Q: The target is a bacterial multidrug transporter, or possibly one domain of it, and the binder is a 75-residue minibinder.

Target sequence: MYKPLESDWRLFKKKIIGWQERYMERLLDEYANCLDRDLPVSTKFWALEKRINSDKKKPGVRLMLSRSNMVFDIARLINDGAISIEEISDFSEELKETINFFHEIE

Starting binder: DELEEEEDEIKQELIDIAKRAMKIKASPKPKKLVKAAFRIMINGDDPDEDDKASVKKLLKAAQAFLEEEEEEAEQ

Backbone model:
């Protein structure tokens, strides 16, 4: 029977806020760089709108917290580059093992 | 709603099967099936009905191999 450890869940809820703020700061830097390009203004406007529409769906930007999703959310955060594998070092060995199992695609 | 409940059930099953595979140190074949199912569930956009059907097939196959390997491990 699968059930996430309560300690992992509490830690995730504590860390996710800072992770999202950091990720969105990086996204805003990327958007600013996009706007500095030597391209037509309308091209940059629609490219930015498209990029924001894509990014806003990512867990590093918007996330509905649930215990059943925590493993998938963490895996997605790593896959998107919002966090590195080292940033889950404080989580349980069980969680880290599960994430490593899925993160290493063979 | 009904679609969210199905997705949650698939996610729960996926994790349960992955943990079974890790516990018995399963062979590569069921592990590859579970990882393929996971990749479908986290790739880009939300999974559609075809994605969910593919995941269910992969998990069913992985489960069958795990059951066979679990019986062998009990010997």
């Amino acid at each position: 029977m699968y059930k996430p450890l309560e300690s992992d869940w509490r830690l995730f809820k504590k860390k996710i806020i800072g992770w999202q703020e950091r990720y969105m700061e990086r996204l805003l830097d990327e958007y600013a760089n996009c706007l500095d390009r030597d391209l037509p203004v309308s091209t940059k406007f629609w490219a930015l709108e498209k990029r924001i529409n894509s990014d806003k769906k990512k867990p590093g930007v918007r996330l509905m917290l649930s215990r059943s999703n925590m493993v998938f959310d963490i895996a997605r955060l790593i896959n998107d580059g919002a966090i590195s594998i080292e940033e889950i070092s404080d989580f349980s060995e069980e969680l880290k093992e599960t994430i490593n199992f899925f993160h290493e695609i063979e | 709603d009904e679609l969210e409940e199905e997705e949650d059930e698939i996610k729960q099953e996926l994790i349960d099967i992955a943990k079974r595979a890790m516990k018995i140190k399963a062979s590569p074949k069921p592990k590859k099936l579970v990882k393929a199912a996971f990749r479908i569930m986290i790739n880009g956009d939300d999974p559609d009905e075809d994605d969910k059907a593919s995941v269910k097939k992969l998990l069913k196959a992985a489960q069958a191999f795990l059951e066979e390997e679990e019986e062998e491990a009990e010997q």

Where do they meet?

A: The site is mostly helical. It includes the target's hydrophobic V71, F72, A75, F101 and F102, its polar N69, R76, E94 and T98, and Y2 in a loop. The binder faces it with helices 1 and 2. Every structure and binding outcome here is computed, and nothing has been measured.

Q: The starting binder is the parent until a mutant improves on it. In its helix 1, L14 touches target F72 and F102, and M22 touches target T98 and F101. Could L14V+M22Y give a tighter hold?

A: No, the predicted hold is looser. V14 keeps the same partners, while Y22 lies against target E97 instead. The shorter valine may fill its space less well, or the rigid tyrosine may fit poorly beside F101.

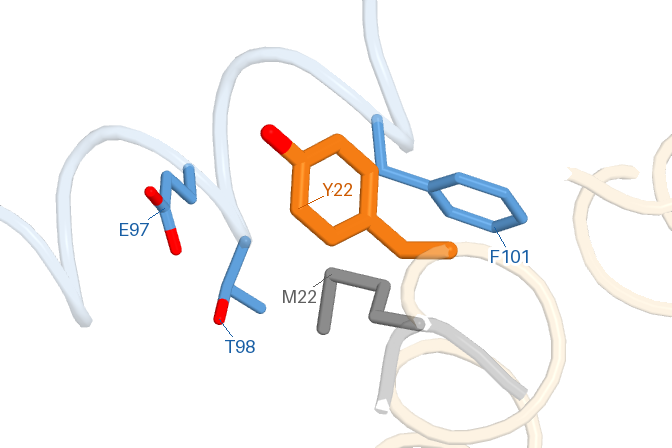
Binder M22Y, with the old side chain gray, the new one orange, and target E97, T98 and F101 blue. These views use one predicted model apiece and draw its polar contacts as dashes; the text goes by what most predictions agree on, which may be fewer bonds.

Q: In binder helix 2, F38 rests against target F72, A75 and F102, and I42 against F72. Does F38V+I42Y impair binding?

A: Yes, predicted binding is impaired. The mutant has no reliable placement, so its contacts are unknown. Valine plausibly leaves a gap where the ring was, though the tyrosine may contribute.

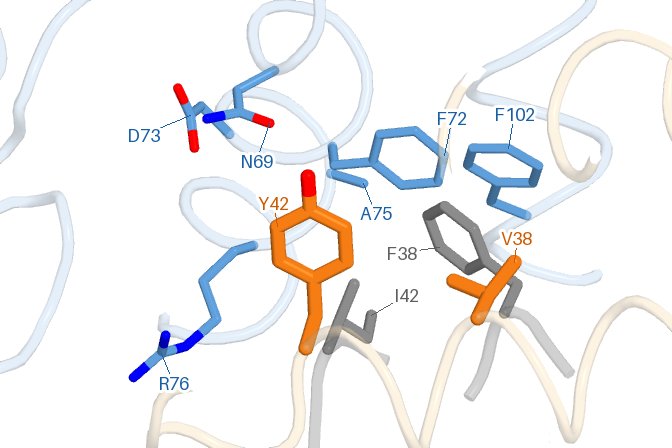
Binder F38V+I42Y with target F72, A75, R76 and F102.

Q: K11, in binder helix 1, hydrogen-bonds to target N69 and lies along F72, while binder M22 meets target T98 and F101. How does K11R+M22G stack up against the parent?

A: It falls behind in predicted binding. R11 keeps both contacts, but G22 only grazes F101. Binder D8 and A21 pick up target S68 and F101, respectively, while binder L14 and I15 lose target F102. Glycine probably costs both packing and helix stability.

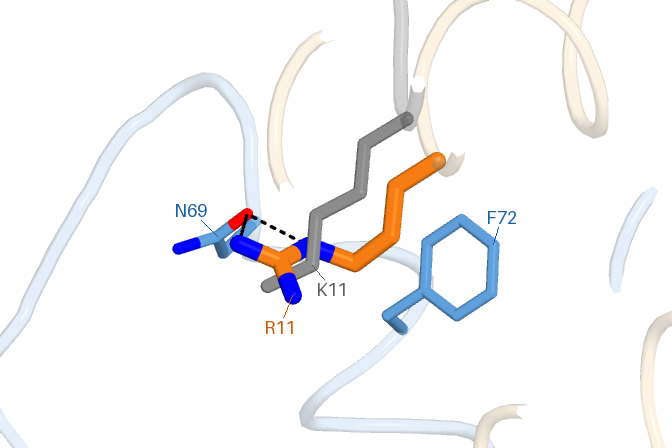
Binder K11R with target N69 and F72.

Q: I15, in binder helix 1, sits among target Y2, V71, F72 and F102, and R39, in helix 2, touches target I105. Could I15A+R39V tighten the hold?

A: No, the modelled hold loosens. A15 reaches only Y2 and V39 has no lasting partner, although the backbone of binder I42 gains a hydrogen bond to target R76. Alanine seems too small for this hydrophobic space, but the mutations share the result.

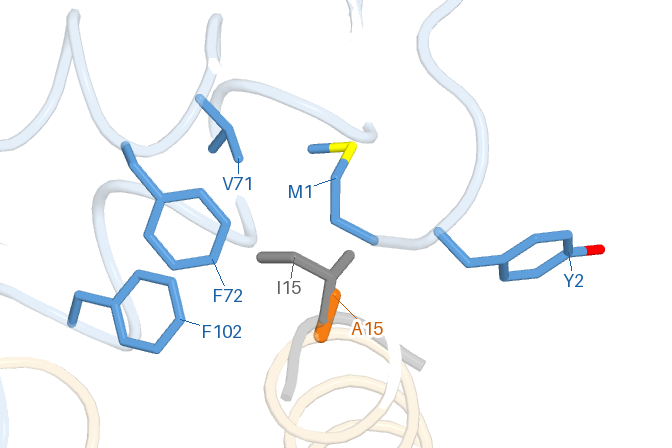
Binder I15A with target Y2, V71, F72 and F102.

Q: In binder helix 2, K35 leans on target F101, and F38 on target F72, A75 and F102. Does K35F+F38W harm binding?

A: Yes, binding is predicted to suffer. F35 shifts to target I105 and E106, and W38 keeps the old ring's partners. Binder A21 gains target F101, but binder I15 loses target V71 and F102, and binder G44 loses its backbone bond to target R76. The bulkier rings may displace their neighbours.

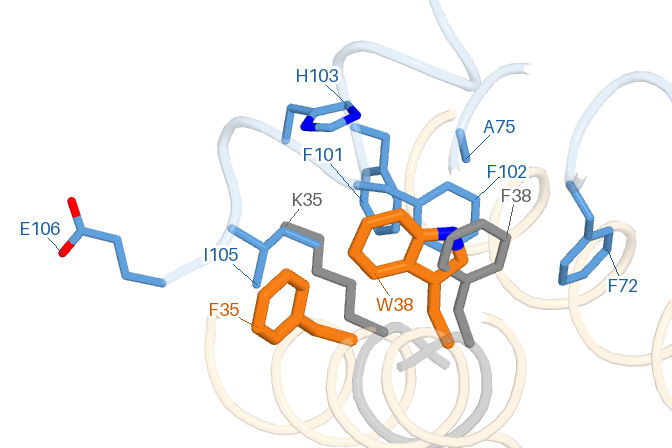
Binder K35F+F38W with target F72, A75, F101, F102, I105 and E106.

Q: Along binder helix 2, K31 touches target F101, F38 touches F72, A75 and F102, and I42 shares F72. How does K31L+F38E+I42R compare with the parent?

A: It is far behind in the predictions, with no trustworthy bound arrangement. Placing charges against the target's aromatic rings is a likely cause, since charged groups pay heavily for losing water.

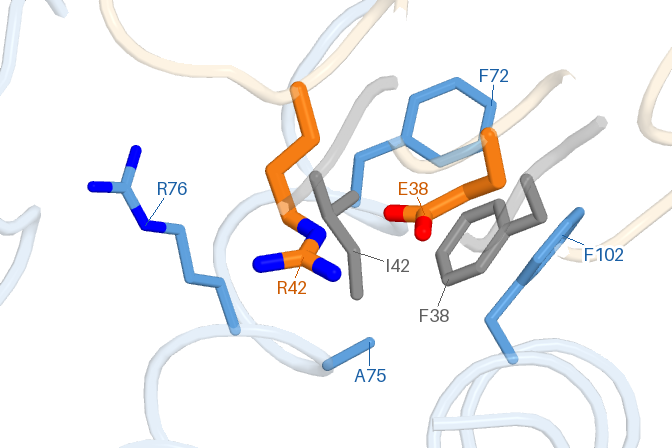
Binder F38E+I42R with target F72, A75, R76 and F102.

Q: A18, in binder helix 1, nestles against target F101 and F102, and binder K31 also meets F101. Could A18V+K31M give a firmer grip?

A: No, the expected grip is weaker. M31 stays on F101, but V18 touches only F102, which binder L14 and I15 both lose. The branched valine may prop the helix away from the target.

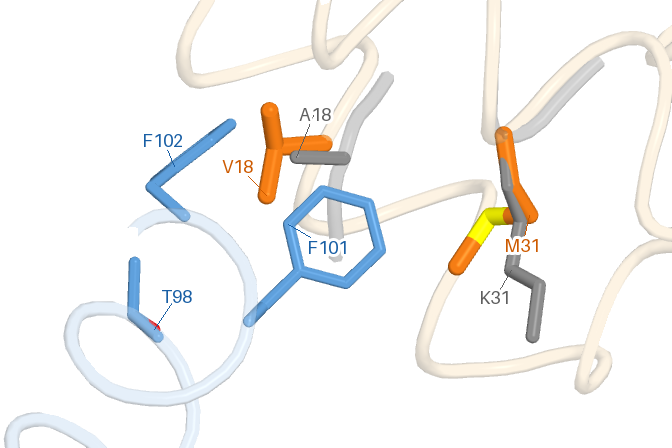
Binder A18V+K31M with target T98, F101 and F102.

Q: Binder Q12, in helix 1, and D45, in a loop, make no consistent contact with the target. Does Q12E+D45P impair binding?

A: No, it improves predicted binding, and this mutant becomes the parent. E12 brushes target M1 and Y2, and P45 brushes target K57 and R76. Binder K35 gains a hydrogen bond to the backbone of target E104, while binder D16, V34 and G44 lose contacts with target Y2, F101 and R76, respectively. These shifts don't clearly explain the gain; proline may stiffen the loop.

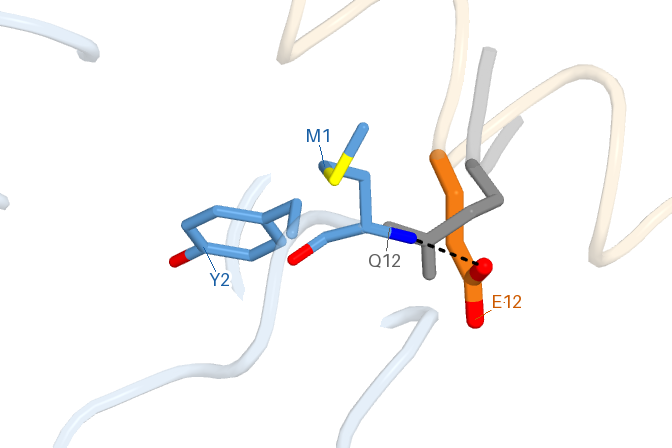
Binder Q12E with target M1 and Y2.

Q: Binder E9, in helix 1, and K25, in a loop, have no regular target partners, while I42 now touches target F72 and R76. Could E9Y+K25G+I42V give a tighter hold?

A: Yes, the computed hold is tighter, and all three mutations carry forward. Y9 settles against target M1, G25 stays unengaged, and V42 retains F72. Binder D8 and E12 now rest against target S68, and E12 against M1 too. Broader packing along helix 1 may be what helps, though no mutation is isolated.

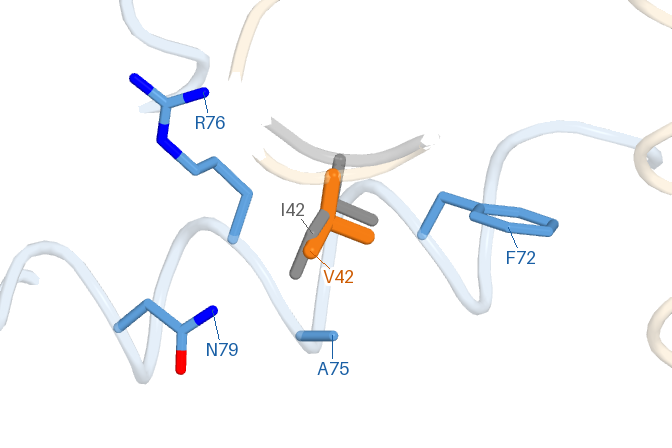
Binder I42V with target F72, A75, R76 and N79.

Q: In this parent, A18 meets target F101 and F102, and M22 meets target E97 and F101. Where does A18M+M22R stand against it?

A: Far behind on predicted binding. M18 adds target T98 and R22 adds a salt bridge to E97, yet binder D8 and E12 lose their packing with target S68, and binder Y9 leaves target M1. The larger side chains may lever the early part of helix 1 away.

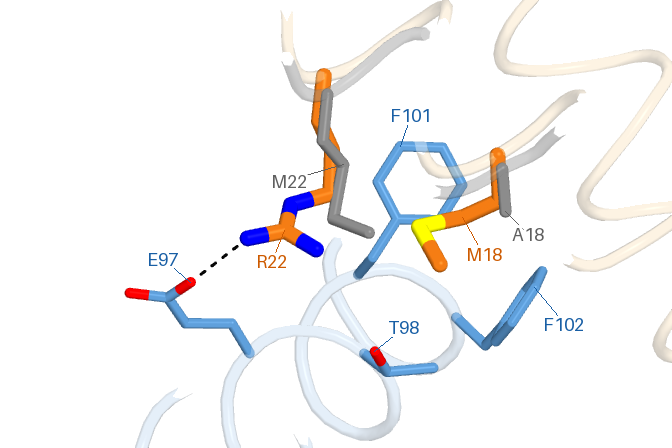
Binder A18M+M22R with target E97, T98, F101 and F102.

Q: Binder K11 contacts target N69 and F72, and binder K31 contacts target F101. K19, in binder helix 1, touches target Y2 and forms a salt bridge with E94. Does K11R+K19E+K31D weaken binding?

A: Yes, predicted binding is much weaker. R11 and D31 keep their partners, but E19 merely skims Y2. Binder M22 gains target T98, binder K35 loses a salt bridge to target E104, and binder F38 loses target V71. Repulsion between the new acids and the target's glutamates, especially E94, is a plausible reason.

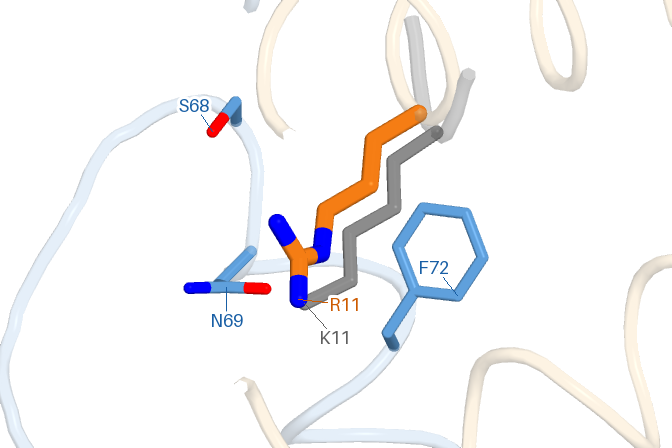
Binder K11R with target S68, N69 and F72.

Q: The parent's K19 lies against target Y2 and pairs with E94, while its N43, in helix 2, has no stable contact. How does K19L+N43D stack up?

A: It comes out ahead in predicted binding and becomes the parent. L19 touches Y2 and E94 without the salt bridge, and D43 remains unengaged. Binder E12 takes over from D8 in hydrogen-bonding to target S68. Nonpolar packing appears sufficient at position 19, although N43D may contribute to the gain.

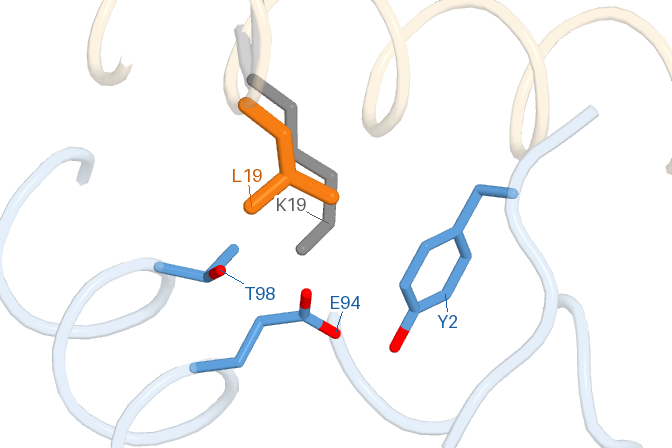
Binder K19L with target Y2, E94 and T98.

Q: Binder K11 bonds to target N69 and touches F72, and binder A18 adjoins target F101 and F102. Could K11M+A18M strengthen the hold?

A: No, the predicted hold is far looser, and no dependable complex emerges. Methionine cannot replace lysine's hydrogen bond, and at position 18 it may crowd the target's rings.

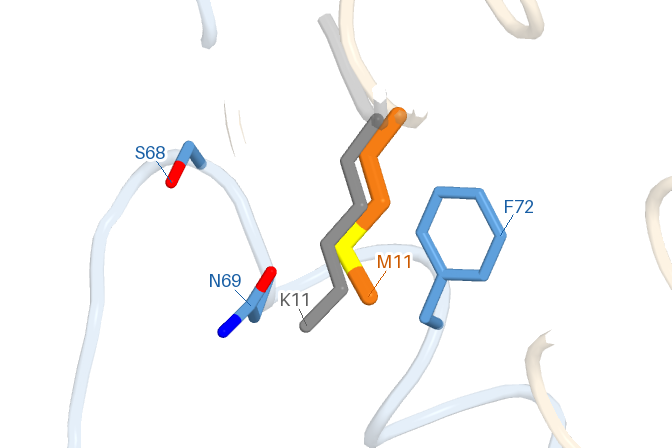
Binder K11M with target S68, N69 and F72.

Q: With binder K11 on target N69 and F72, and binder M22 now on target T98 and F101, does K11M+M22R impair binding?

A: Yes, severely, according to the prediction. The binder's position is too uncertain to assign contacts. Removing a hydrogen-bond donor while adding a charge beside F101 may unsettle two parts of helix 1.

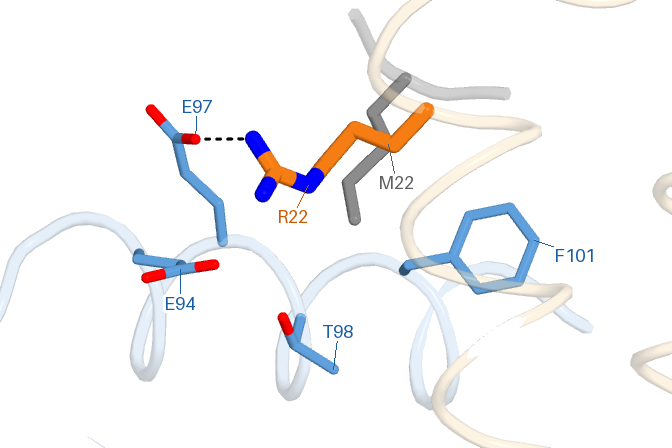
Binder M22R with target E94, E97, T98 and F101.

Q: K11M+I15V+M22R combines that pair with a shorter side chain at binder I15, which touches target Y2, V71, F72 and F102. How does it compare with the parent?

A: Its modelled binding trails far behind, again without a credible placement. The pair already fares badly without I15V, so this says little about valine itself.

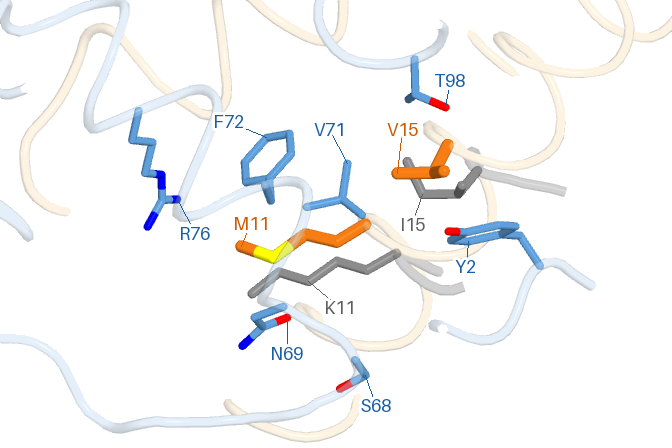
Binder K11M+I15V with target Y2, N69, V71 and F72.

Q: D16, in binder helix 1, touches target M1 and Y2 and hydrogen-bonds to their backbone. Binder F38 meets target V71, F72, A75 and F102. Could D16E+F38Y give a tighter hold?

A: No, a much looser one is predicted. E16 keeps the hydrogen bonds but loses its packing with Y2, and Y38 loses V71. Binder I15 and M41 lose target F102 and F72, respectively, and binder K35 loses its bond to the backbone of target F101. The tyrosine hydroxyl may suit this hydrophobic spot poorly, though D16E could also matter.

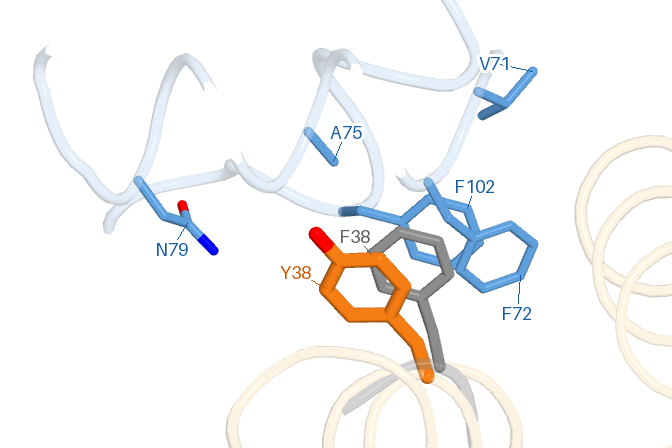
Binder F38Y with target V71, F72, A75 and F102.

Q: Binder K11 engages target N69 and F72. Binder K35 lies on target F101, bonds to its backbone and forms a salt bridge with E104. Does K11S+K35M hurt binding?

A: Yes, computed binding drops sharply. S11 keeps both partners, while M35 moves to target F102 and I105 without either polar link. Binder V34 trades target F102 for F101, binder M22 gains target E97, and binder F38 loses target V71. Losing K35's amino group is a likely cost, and serine may also cover F72 less fully.

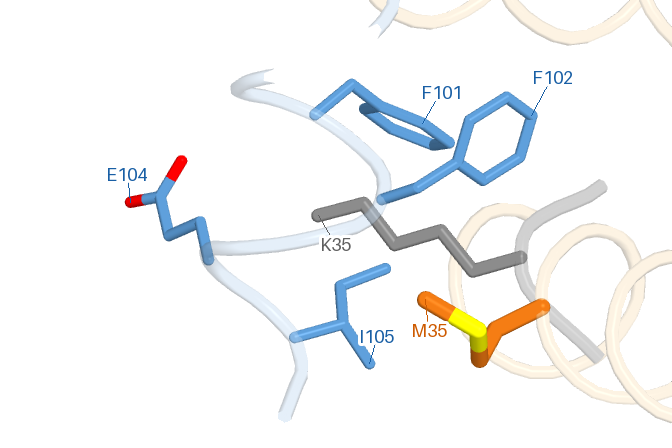
Binder K35M with target F101, F102, E104 and I105.

Q: Binder A18 sits against target F101 and F102, and binder V42 against target F72 and R76. How does A18E+V42P stack up against the parent?

A: It is predicted to be far behind, with no well-defined binding mode. Glutamate would put a charge against aromatic rings, and proline could distort helix 2; either might be enough.

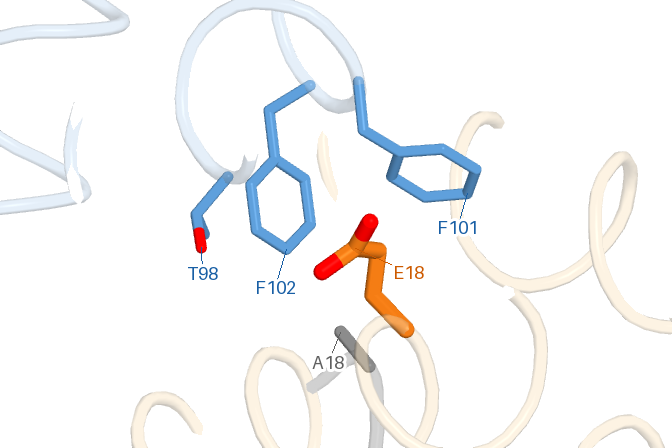
Binder A18E with target T98, F101 and F102.

Q: Which design is best overall?

A: The one carrying E9Y+Q12E+K19L+K25G+I42V+N43D+D45P. It is predicted to bind far better than the starting binder, and its interface is modelled with confidence.

Its sequence is: DELEEEEDYIKEELIDIALRAMKIGASPKPKKLVKAAFRIMVDGPDPDEDDKASVKKLLKAAQAFLEEEEEEAEQ

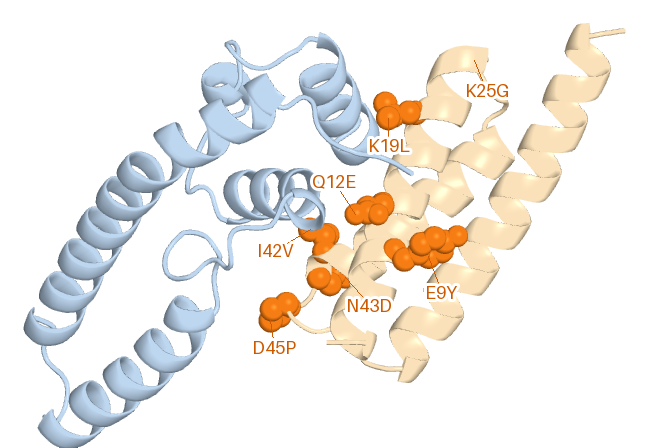
The whole final complex, with the target pale blue, the binder pale orange, and side chains that differ from the start as orange spheres.

Q: What does this target want from a binder?

A: The predictions favor a closely fitted hydrophobic face over target F72, F101 and F102. The binder supplies it with aliphatic L14 and I15, small A18, flexible M22 and aromatic F38, supported by V34, M41 and V42.

Around that face, they favor lysines that combine packing with polar bonds: binder K11 to target N69, and binder K35 to target F101 and E104. Near target M1, Y2 and S68, they favor the binder's aromatic Y9, hydrogen-bonding E12 and D16, and nonpolar L19.

They argue against shrinking binder I15 to alanine, enlarging A18, replacing M22 or F38, or putting an acid opposite target E94. Glycine or proline within the contacting helices also looks risky. Because the mutations come in groups, each preference is an inference, but every predicted gain leaves the central hydrophobic residues intact and changes the positions around them.